Researcher: The target is a diversity-generating retroelement protein of the bAvd family, from Candidatus Berkelbacteria, possibly a single domain of it: MINKFEKLEVWNRANDLATLIYSITDKYPKAEMFALTNQTTRAVVSIPANIAEGCSRSSAKDLNHFLEIAIGSAFELKTLIGIACARKYLSEQMKVKADQEIETIVKLIYGFKRSLNYEK

The starting minibinder is: MKEVVRKAIELLKESGDESQEFRIKEAEELLREGRLLYAFPMAYVAAKHLGVDPEKLKEIMEEFFEALQ

A model of the two together, with the target as the first chain:
Amino acid sequence: MINKFEKLEVWNRANDLATLIYSITDKYPKAEMFALTNQTTRAVVSIPANIAEGCSRSSAKDLNHFLEIAIGSAFELKTLIGIACARKYLSEQMKVKADQEIETIVKLIYGFKRSLNYEK
Amino acid sequence: MKEVVRKAIELLKESGDESQEFRIKEAEELLREGRLLYAFPMAYVAAKHLGVDPEKLKEIMEEFFEALQ
């Protein structure tokens, strides 16, 4: 059984990423509110949501499944950030920072998934 | 779990910050749909982003995570 601390740490890191993304999207043009801003918000919220969904389940198999969905949401987020940068809504430097934080979360989720395999 | 999600939404509403109003509406819609695990971070992250009552927000977060177990 994966301990409560590991679950909380990964979930909290996903929320920290979401806080960064909220600060980035707050600066997008108002015209994007129901388009790129909304899409980006939903993608980043899906990461902690799916971690929590997996944590509410009793089996490692179910948890692993929801962690895979969370990774998919992280890649969608990366795509949306790239689009926003191409549209000049955020600087290249901020895009690099966002990409680094997304990569960190993906690495943490993969590490979490590997620990599930060792526990069986 | 519904109660903890409601607490996060109400804390965010108490801020009075119009910049996060669309996230309040999204969280309320998710709550109505029963999608509690999406509704919570939608509201919680917005409240954290605004710096609204950090000690109460920490208590709400702890309640949420305990409810998952």

Where do they meet?

Modeller: Along a helical face of the target. The binder's third helix lies across the middle, from target Tyr22 to Ala52. Its second helix brings Arg23 to target Asp26 and Glu26 to target Arg42, while its fourth covers target Trp11. All structures and outcomes here are computed predictions, judged at the interface, rather than measurements.

Researcher: What happens to the binder with phenylalanine in place of Leu37, lysine in place of Tyr38, tyrosine in place of His49 and valine in place of Leu57?

Modeller: That design comes out ahead in the prediction and becomes the incumbent. Phe37 keeps target Ala52 and Glu53 and adds Ala49 and Ser56. Tyr49 retains the hydrogen bond to target Asp26 and also reaches Thr19. Lys38 gives up a hydrogen bond to target Asn50, Val57 makes no lasting contact, and binder Phe64 leaves target Ala52. The larger rings plausibly cover the surface better, but no mutation can be credited alone.

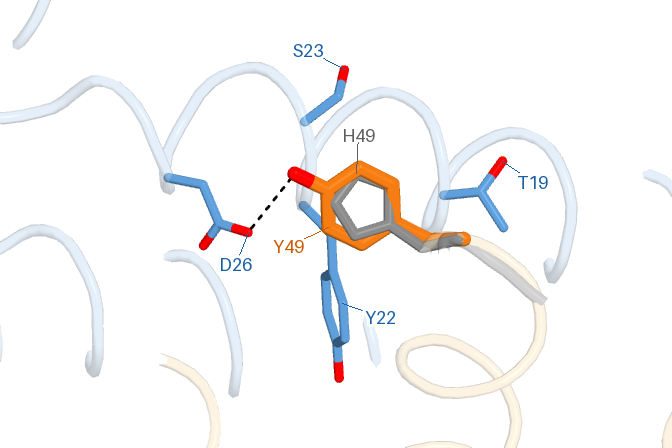
Tyrosine in place of binder His49, with the old side chain gray, the new one orange, and target Thr19, Tyr22, Ser23 and Asp26 blue. Throughout, dashed lines are the polar contacts of just the one model drawn; the description keeps to bonds found in a majority of the models.

Researcher: On that incumbent, what about tyrosine in place of Glu26?

Modeller: It is predicted to be very harmful. A salt bridge to target Arg42 becomes a neutral ring resting against that arginine. Either the lost charge or the added bulk could be responsible.

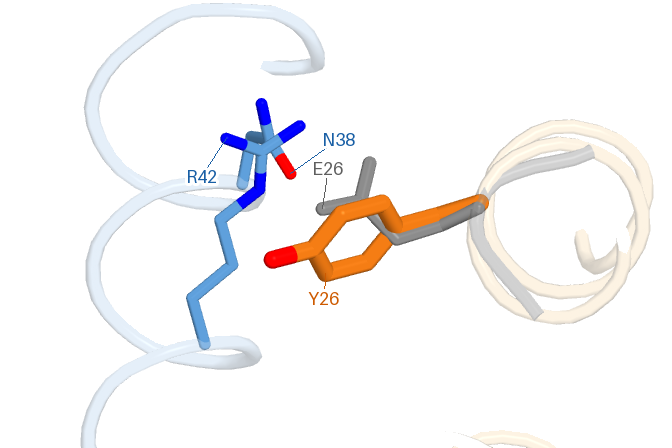
Tyrosine in place of binder Glu26, beside target Asn38 and Arg42.

Researcher: And glutamine in place of Arg23?

Modeller: The design falls far behind in the prediction, with no reliable placement on the target. Arg23 lies against target Tyr22, hydrogen-bonds to Thr25 and Thr41, and forms a salt bridge with Asp26. Shorter, uncharged glutamine probably cannot sustain that network.

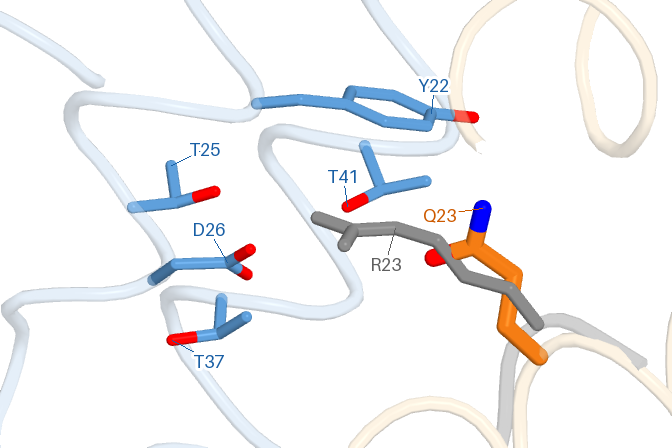
Glutamine in place of binder Arg23, laid onto the earlier pose near target Tyr22, Thr25, Asp26 and Thr41.

Researcher: How about proline in place of Ala46, leucine in place of Phe64, asparagine in place of Glu66 and tyrosine in place of Leu68?

Modeller: Together they are predicted to be very harmful, and the binder shifts. Position 64 leaves target Trp11 for Phe5 and Glu6, position 68 leaves target Ala52 for the stretch from Asn3 to Glu6, and Asn66 loses the salt bridge to target Lys4. Pro46 still meets target Tyr22, but proline lacks a backbone hydrogen-bond donor and may distort the third helix.

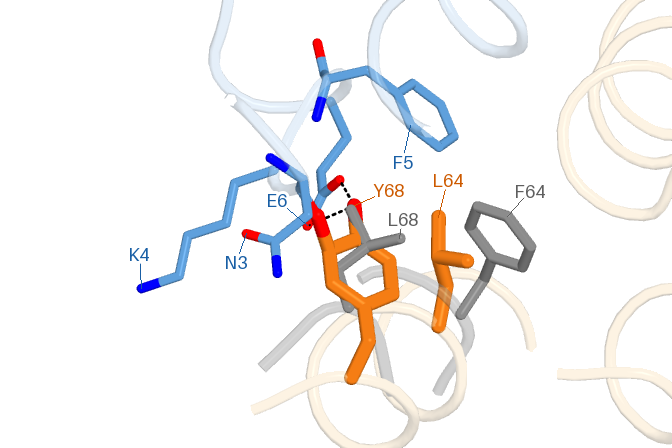
Tyrosine in place of binder Leu68 and leucine in place of Phe64, with the old binder laid onto the new pose near target Asn3 to Glu6.

Researcher: Take glycine in place of Phe22, aspartate in place of Lys38, threonine in place of Val45 and alanine in place of Met61.

Modeller: This comes out far behind in the prediction, without a dependable pose. In the incumbent, Phe22 covers target Met33 and Thr37, Lys38 meets target Ala49, binder Val45 sits against target Ala18, Thr19 and Tyr22, and Met61 touches target Trp11. Nonpolar surface shrinks in several places, though the individual effects cannot be separated.

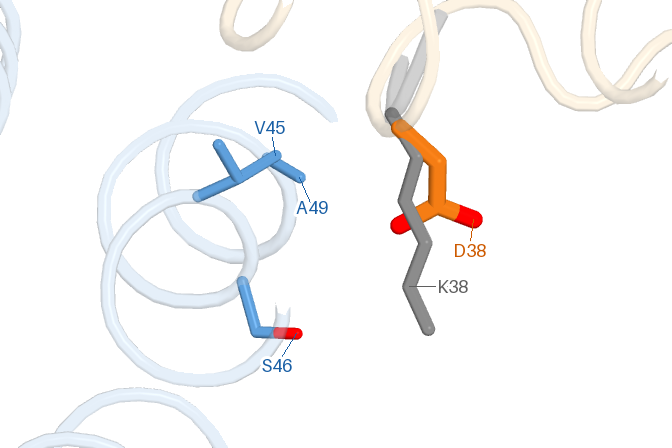
Aspartate in place of binder Lys38, laid onto the earlier pose near target Val45, Ser46 and Ala49.

Researcher: What of histidine in place of Tyr49 and leucine in place of Phe65?

Modeller: The pair is predicted to be very harmful, leaving the binder's position uncertain. Histidine covered less of the target in the starting design, and Phe65 normally nestles among target Lys4, Lys7, Leu8 and Trp11. Since the start docks with histidine, suspicion falls on Leu65, but it is not isolated.

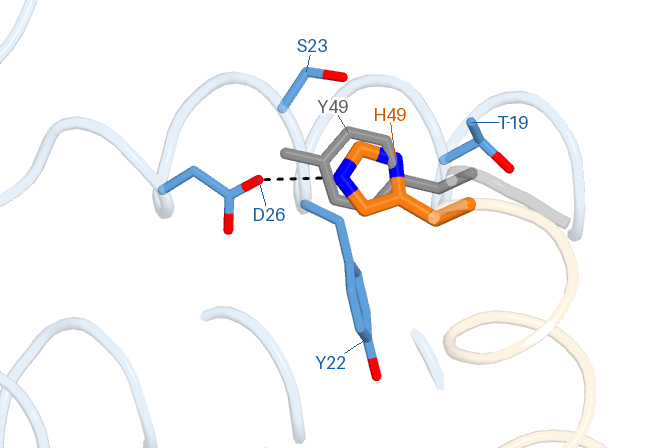
Histidine in place of binder Tyr49, with target Thr19, Tyr22, Ser23 and Asp26.

Researcher: Suppose it has isoleucine in place of Arg23, leucine in place of Phe37, phenylalanine in place of Tyr44 and aspartate in place of Glu66.

Modeller: The prediction puts it far behind, with no trustworthy arrangement. Isoleucine cannot make arginine's polar bonds, which may be explanation enough. The design also removes the ring by target Ala52, drops a hydroxyl from the residue on target Asn15, and shortens the acid paired with target Lys4.

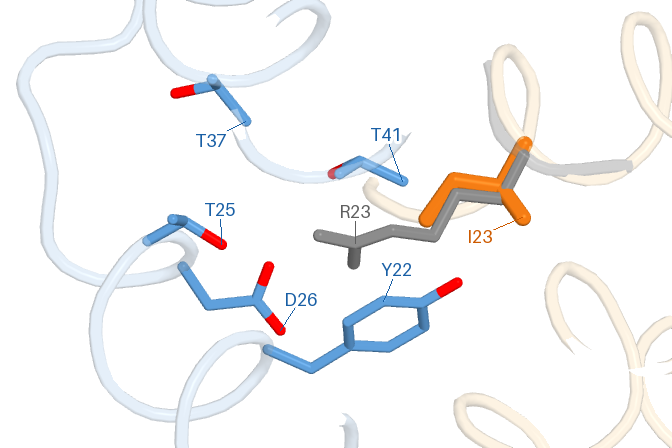
Isoleucine in place of binder Arg23, laid onto the earlier pose near target Tyr22, Thr25, Asp26 and Thr41.

Researcher: And leucine in place of Gln20, tryptophan in place of Phe22, leucine in place of Phe37 and methionine in place of Phe64?

Modeller: That set is predicted to be very harmful, and its new contacts cannot be read reliably. Leucine cannot reproduce Gln20's hydrogen bond to target Asp26, and the rings facing target Met33, Ala52 and Trp11 all change. Any of these could contribute.

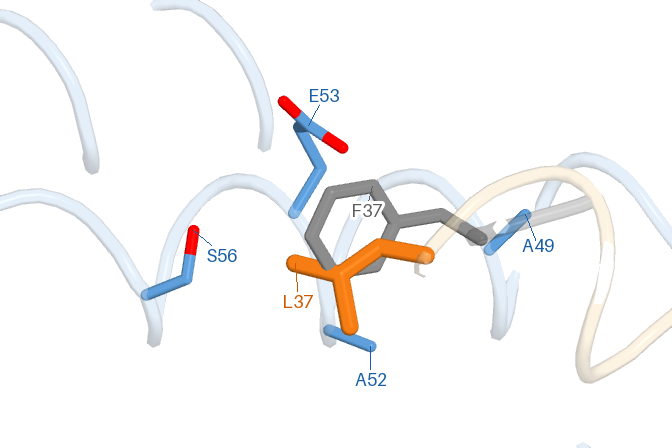
Leucine in place of binder Phe37, beside target Ala49, Ala52, Glu53 and Ser56.

Researcher: What do glutamate in place of Met42 and leucine in place of Val45 do?

Modeller: They leave the design far behind in the prediction, with no settled pose. Met42 rests on target Thr41 and Val45, while the binder's own Val45 fits against target Ala18, Thr19 and Tyr22. Burying a charge in this central patch is probably costly, and leucine may crowd it.

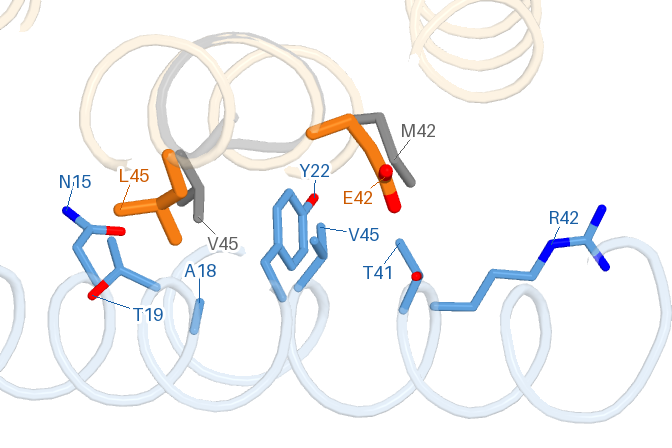
Leucine in place of binder Val45 and glutamate in place of Met42, laid onto the earlier pose near target Ala18, Tyr22, Thr41 and Val45.

Researcher: How does leucine in place of Ala46 fare?

Modeller: It is predicted to be very harmful. Leucine still touches target Tyr22, but binder Arg23 and Met42 lose their packing against target Thr41. Contacts appear elsewhere, including binder Tyr44 with target Trp11, without compensating. The larger side chain seems to wedge the centre apart.

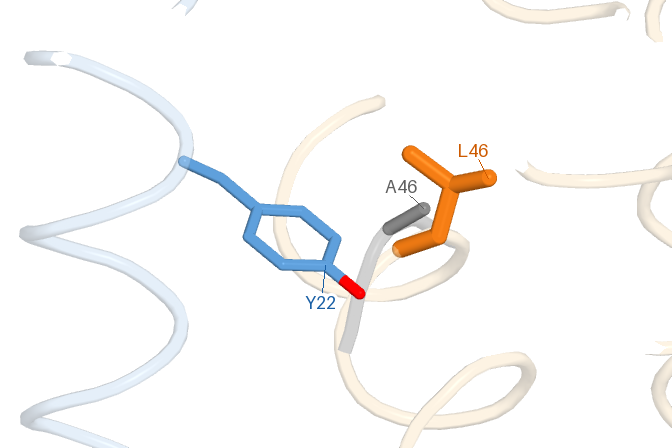
Leucine in place of binder Ala46, beside target Tyr22.

Researcher: Consider serine in place of Lys38 and glutamine in place of Glu66.

Modeller: This design comes out far behind in the prediction. Serine only grazes target Val45 and Ala49, where lysine lay against the latter. Neutral Gln66 loses the salt bridge to target Lys4, and binder Phe65 leaves that lysine too. The charge pair may steady this edge, though serine could share the blame.

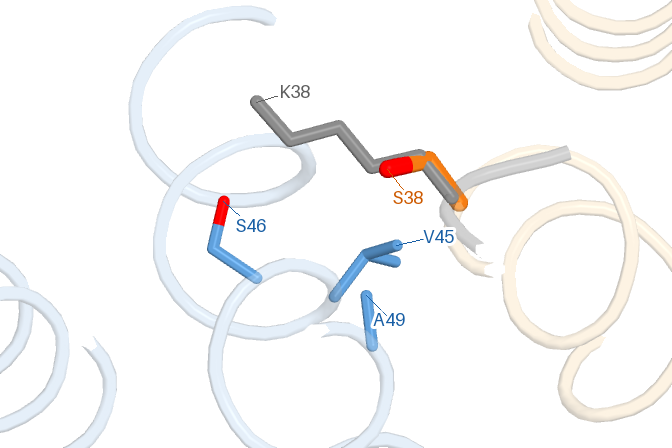
Serine in place of binder Lys38, with target Val45, Ser46 and Ala49.

Researcher: What about lysine in place of Arg23 and aspartate in place of Glu26?

Modeller: They are predicted to be very harmful. Both salt bridges survive, but Lys23 lacks the hydrogen bonds to target Thr25 and Thr41, and more distant losses include binder Phe65 on target Trp11. Charge alone appears insufficient, perhaps because arginine's broad tip can serve several partners at once. The shorter acid may also matter.

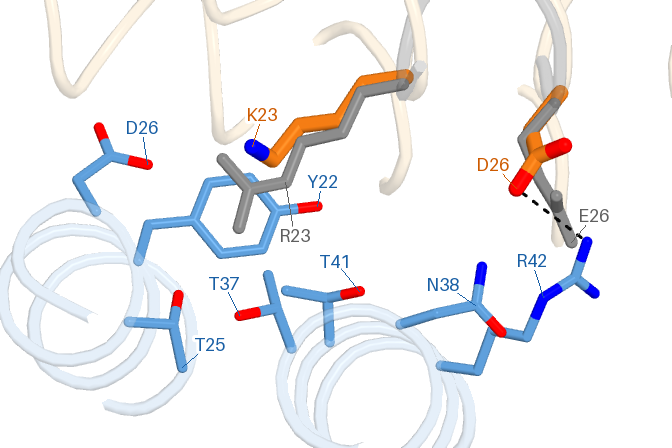
Lysine in place of binder Arg23 and aspartate in place of Glu26, near target Thr25, Asp26, Thr41 and Arg42.

Researcher: And leucine in place of Phe22, methionine in place of Phe37, phenylalanine in place of Tyr44 and leucine in place of Val45?

Modeller: The design lands far behind in the prediction and cannot be placed with confidence. The rings facing target Met33 and Ala52 are gone, as is Tyr44's hydroxyl. Leucine at binder position 45 again accompanies a lost pose, suggesting limited room near target Ala18 without proving it.

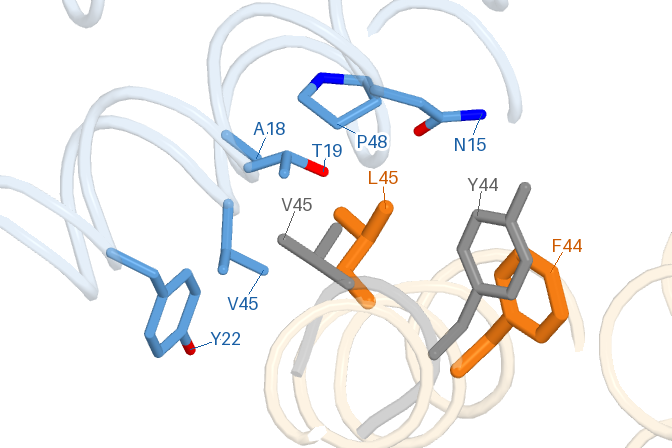
Leucine in place of binder Val45 and phenylalanine in place of Tyr44, near target Asn15, Ala18, Thr19 and Tyr22.

Researcher: What does isoleucine in place of Leu68 do?

Modeller: It is predicted to be helpful, and this design becomes the incumbent. Both side chains are nonpolar and rest on target Ala52, so the contacts do not explain the gain.

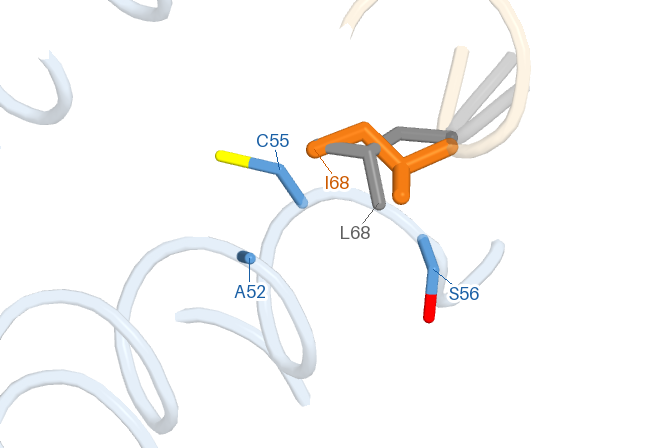
Isoleucine in place of binder Leu68, beside target Ala52, Cys55 and Ser56.

Researcher: How about tryptophan in place of Phe22, valine in place of Pro41, histidine in place of Tyr49 and leucine in place of Ile68?

Modeller: That comes out behind in the prediction. Trp22 adds target Asn38 and Thr41, and Val41 adds target Ala49. However, His49 no longer reaches target Thr19, and Leu68 undoes the preceding gain. Hydrogen bonds also disappear from binder Gln20 to target Asp26 and from binder Arg23 to target Thr25 and Thr41. The extra packing apparently cannot offset these losses.

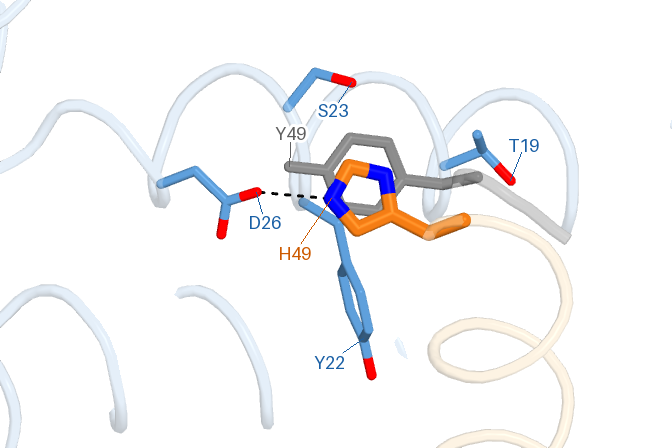
Histidine in place of binder Tyr49, near target Thr19, Tyr22, Ser23 and Asp26.

Researcher: Take lysine in place of Arg35 and glycine in place of Met61.

Modeller: The pair comes out ahead in the prediction, giving a new incumbent. Position 35, in a loop, has no persistent target contact either way. Glycine only brushes target Trp11, which methionine lay against. Binder Phe64 regains target Ala52, while Phe37 loses target Ala49. Removing bulk may let the fourth helix settle differently, but neither mutation is isolated.

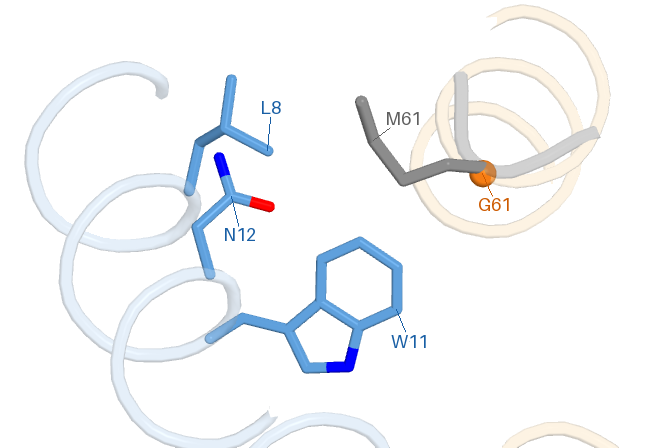
Glycine in place of binder Met61, with target Leu8, Trp11 and Asn12.

Researcher: And isoleucine in place of Glu26?

Modeller: It is predicted to be harmless, about level with the incumbent, which stays. The salt bridge gives way to glancing contact with target Asn38 and Arg42. That charge pair therefore looks dispensable here, and tyrosine's earlier penalty more likely reflects its size or shape.

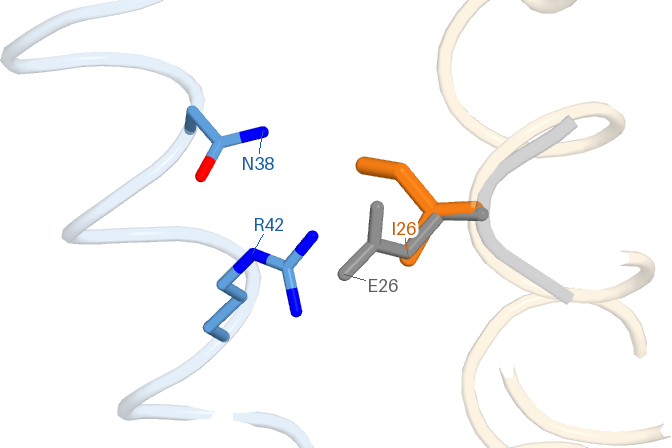
Isoleucine in place of binder Glu26, beside target Asn38 and Arg42.

Researcher: What happens with proline in place of Arg23?

Modeller: The mutation is predicted to be very harmful. Proline keeps none of arginine's contacts and may disturb the second helix. Binder Gln20 also loses target Asp26, and Phe22 slips from target Met33 and Thr37 to Asn38, suggesting that arginine helps position its neighbours.

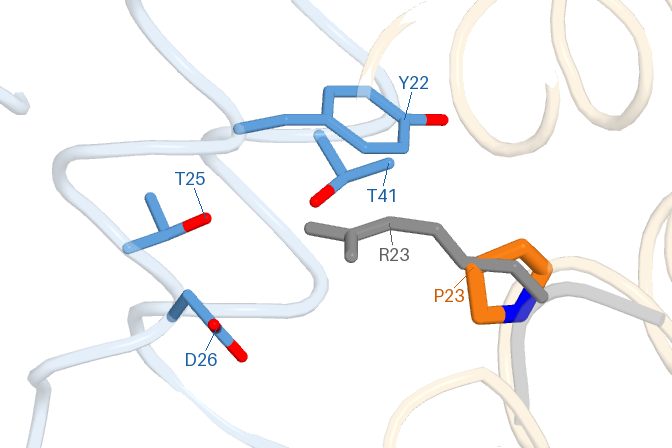
Proline in place of binder Arg23, with target Tyr22, Thr25, Asp26 and Thr41.

Researcher: And isoleucine in place of Tyr49?

Modeller: It comes out far behind in the prediction. Isoleucine retains target Thr19 and Tyr22 but loses Ser23 and the hydrogen bond to Asp26, and binder Gln20 loses its own bond to that aspartate. This partly polar patch seems to need both reach and a hydrogen-bond donor.

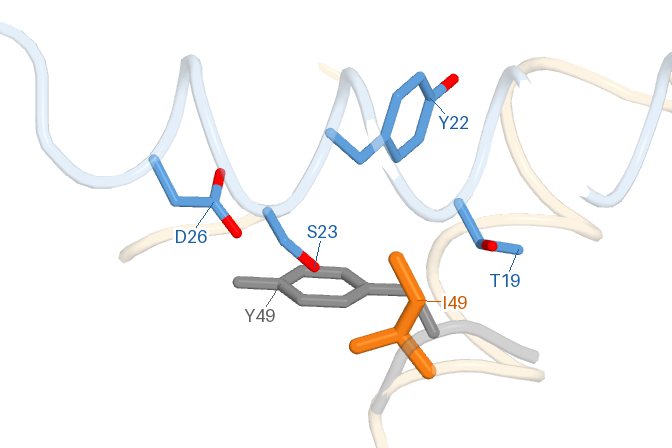
Isoleucine in place of binder Tyr49, beside target Thr19, Tyr22, Ser23 and Asp26.

Researcher: Which design is best overall?

Modeller: The one carrying Lys35, Phe37, Lys38, Tyr49, Val57, Gly61 and Ile68. It comes out far ahead of the start in the prediction, with a confidently modelled interface: MKEVVRKAIELLKESGDESQEFRIKEAEELLREGKLFKAFPMAYVAAKYLGVDPEKVKEIGEEFFEAIQ

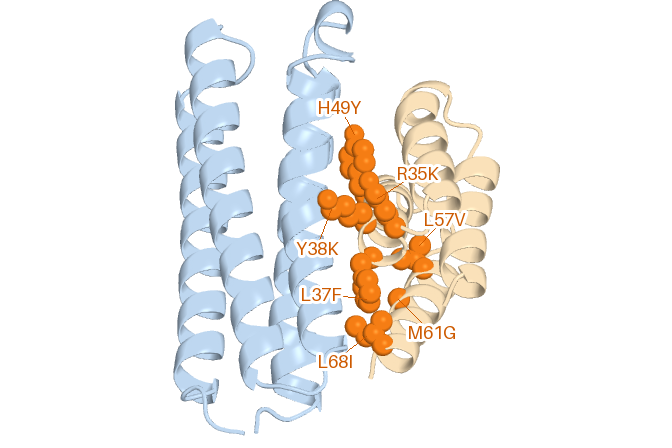
The whole final complex, with the target pale blue, the binder pale orange and side chains that differ from the start as orange spheres.

Researcher: So what does this target want from a binder?

Modeller: The predictions most clearly favor arginine at binder position 23 and tyrosine at 49, both engaging target Asp26, with small Ala46 against target Tyr22. They also prefer isoleucine to leucine at 68, on target Ala52.

Less directly, from grouped mutations, they favor nonpolar Met42 and compact Val45 at the binder's centre, rings at 22, 37, 64 and 65, and Glu66 opposite target Lys4. Binder position 61 can do without a side chain, and 26 accepts glutamate or isoleucine. The predictions argue against tyrosine at 26, bulk at 46, isoleucine at 49 and replacing Arg23, and probably against burying a charge at 42 or adding prolines to the contacting helices.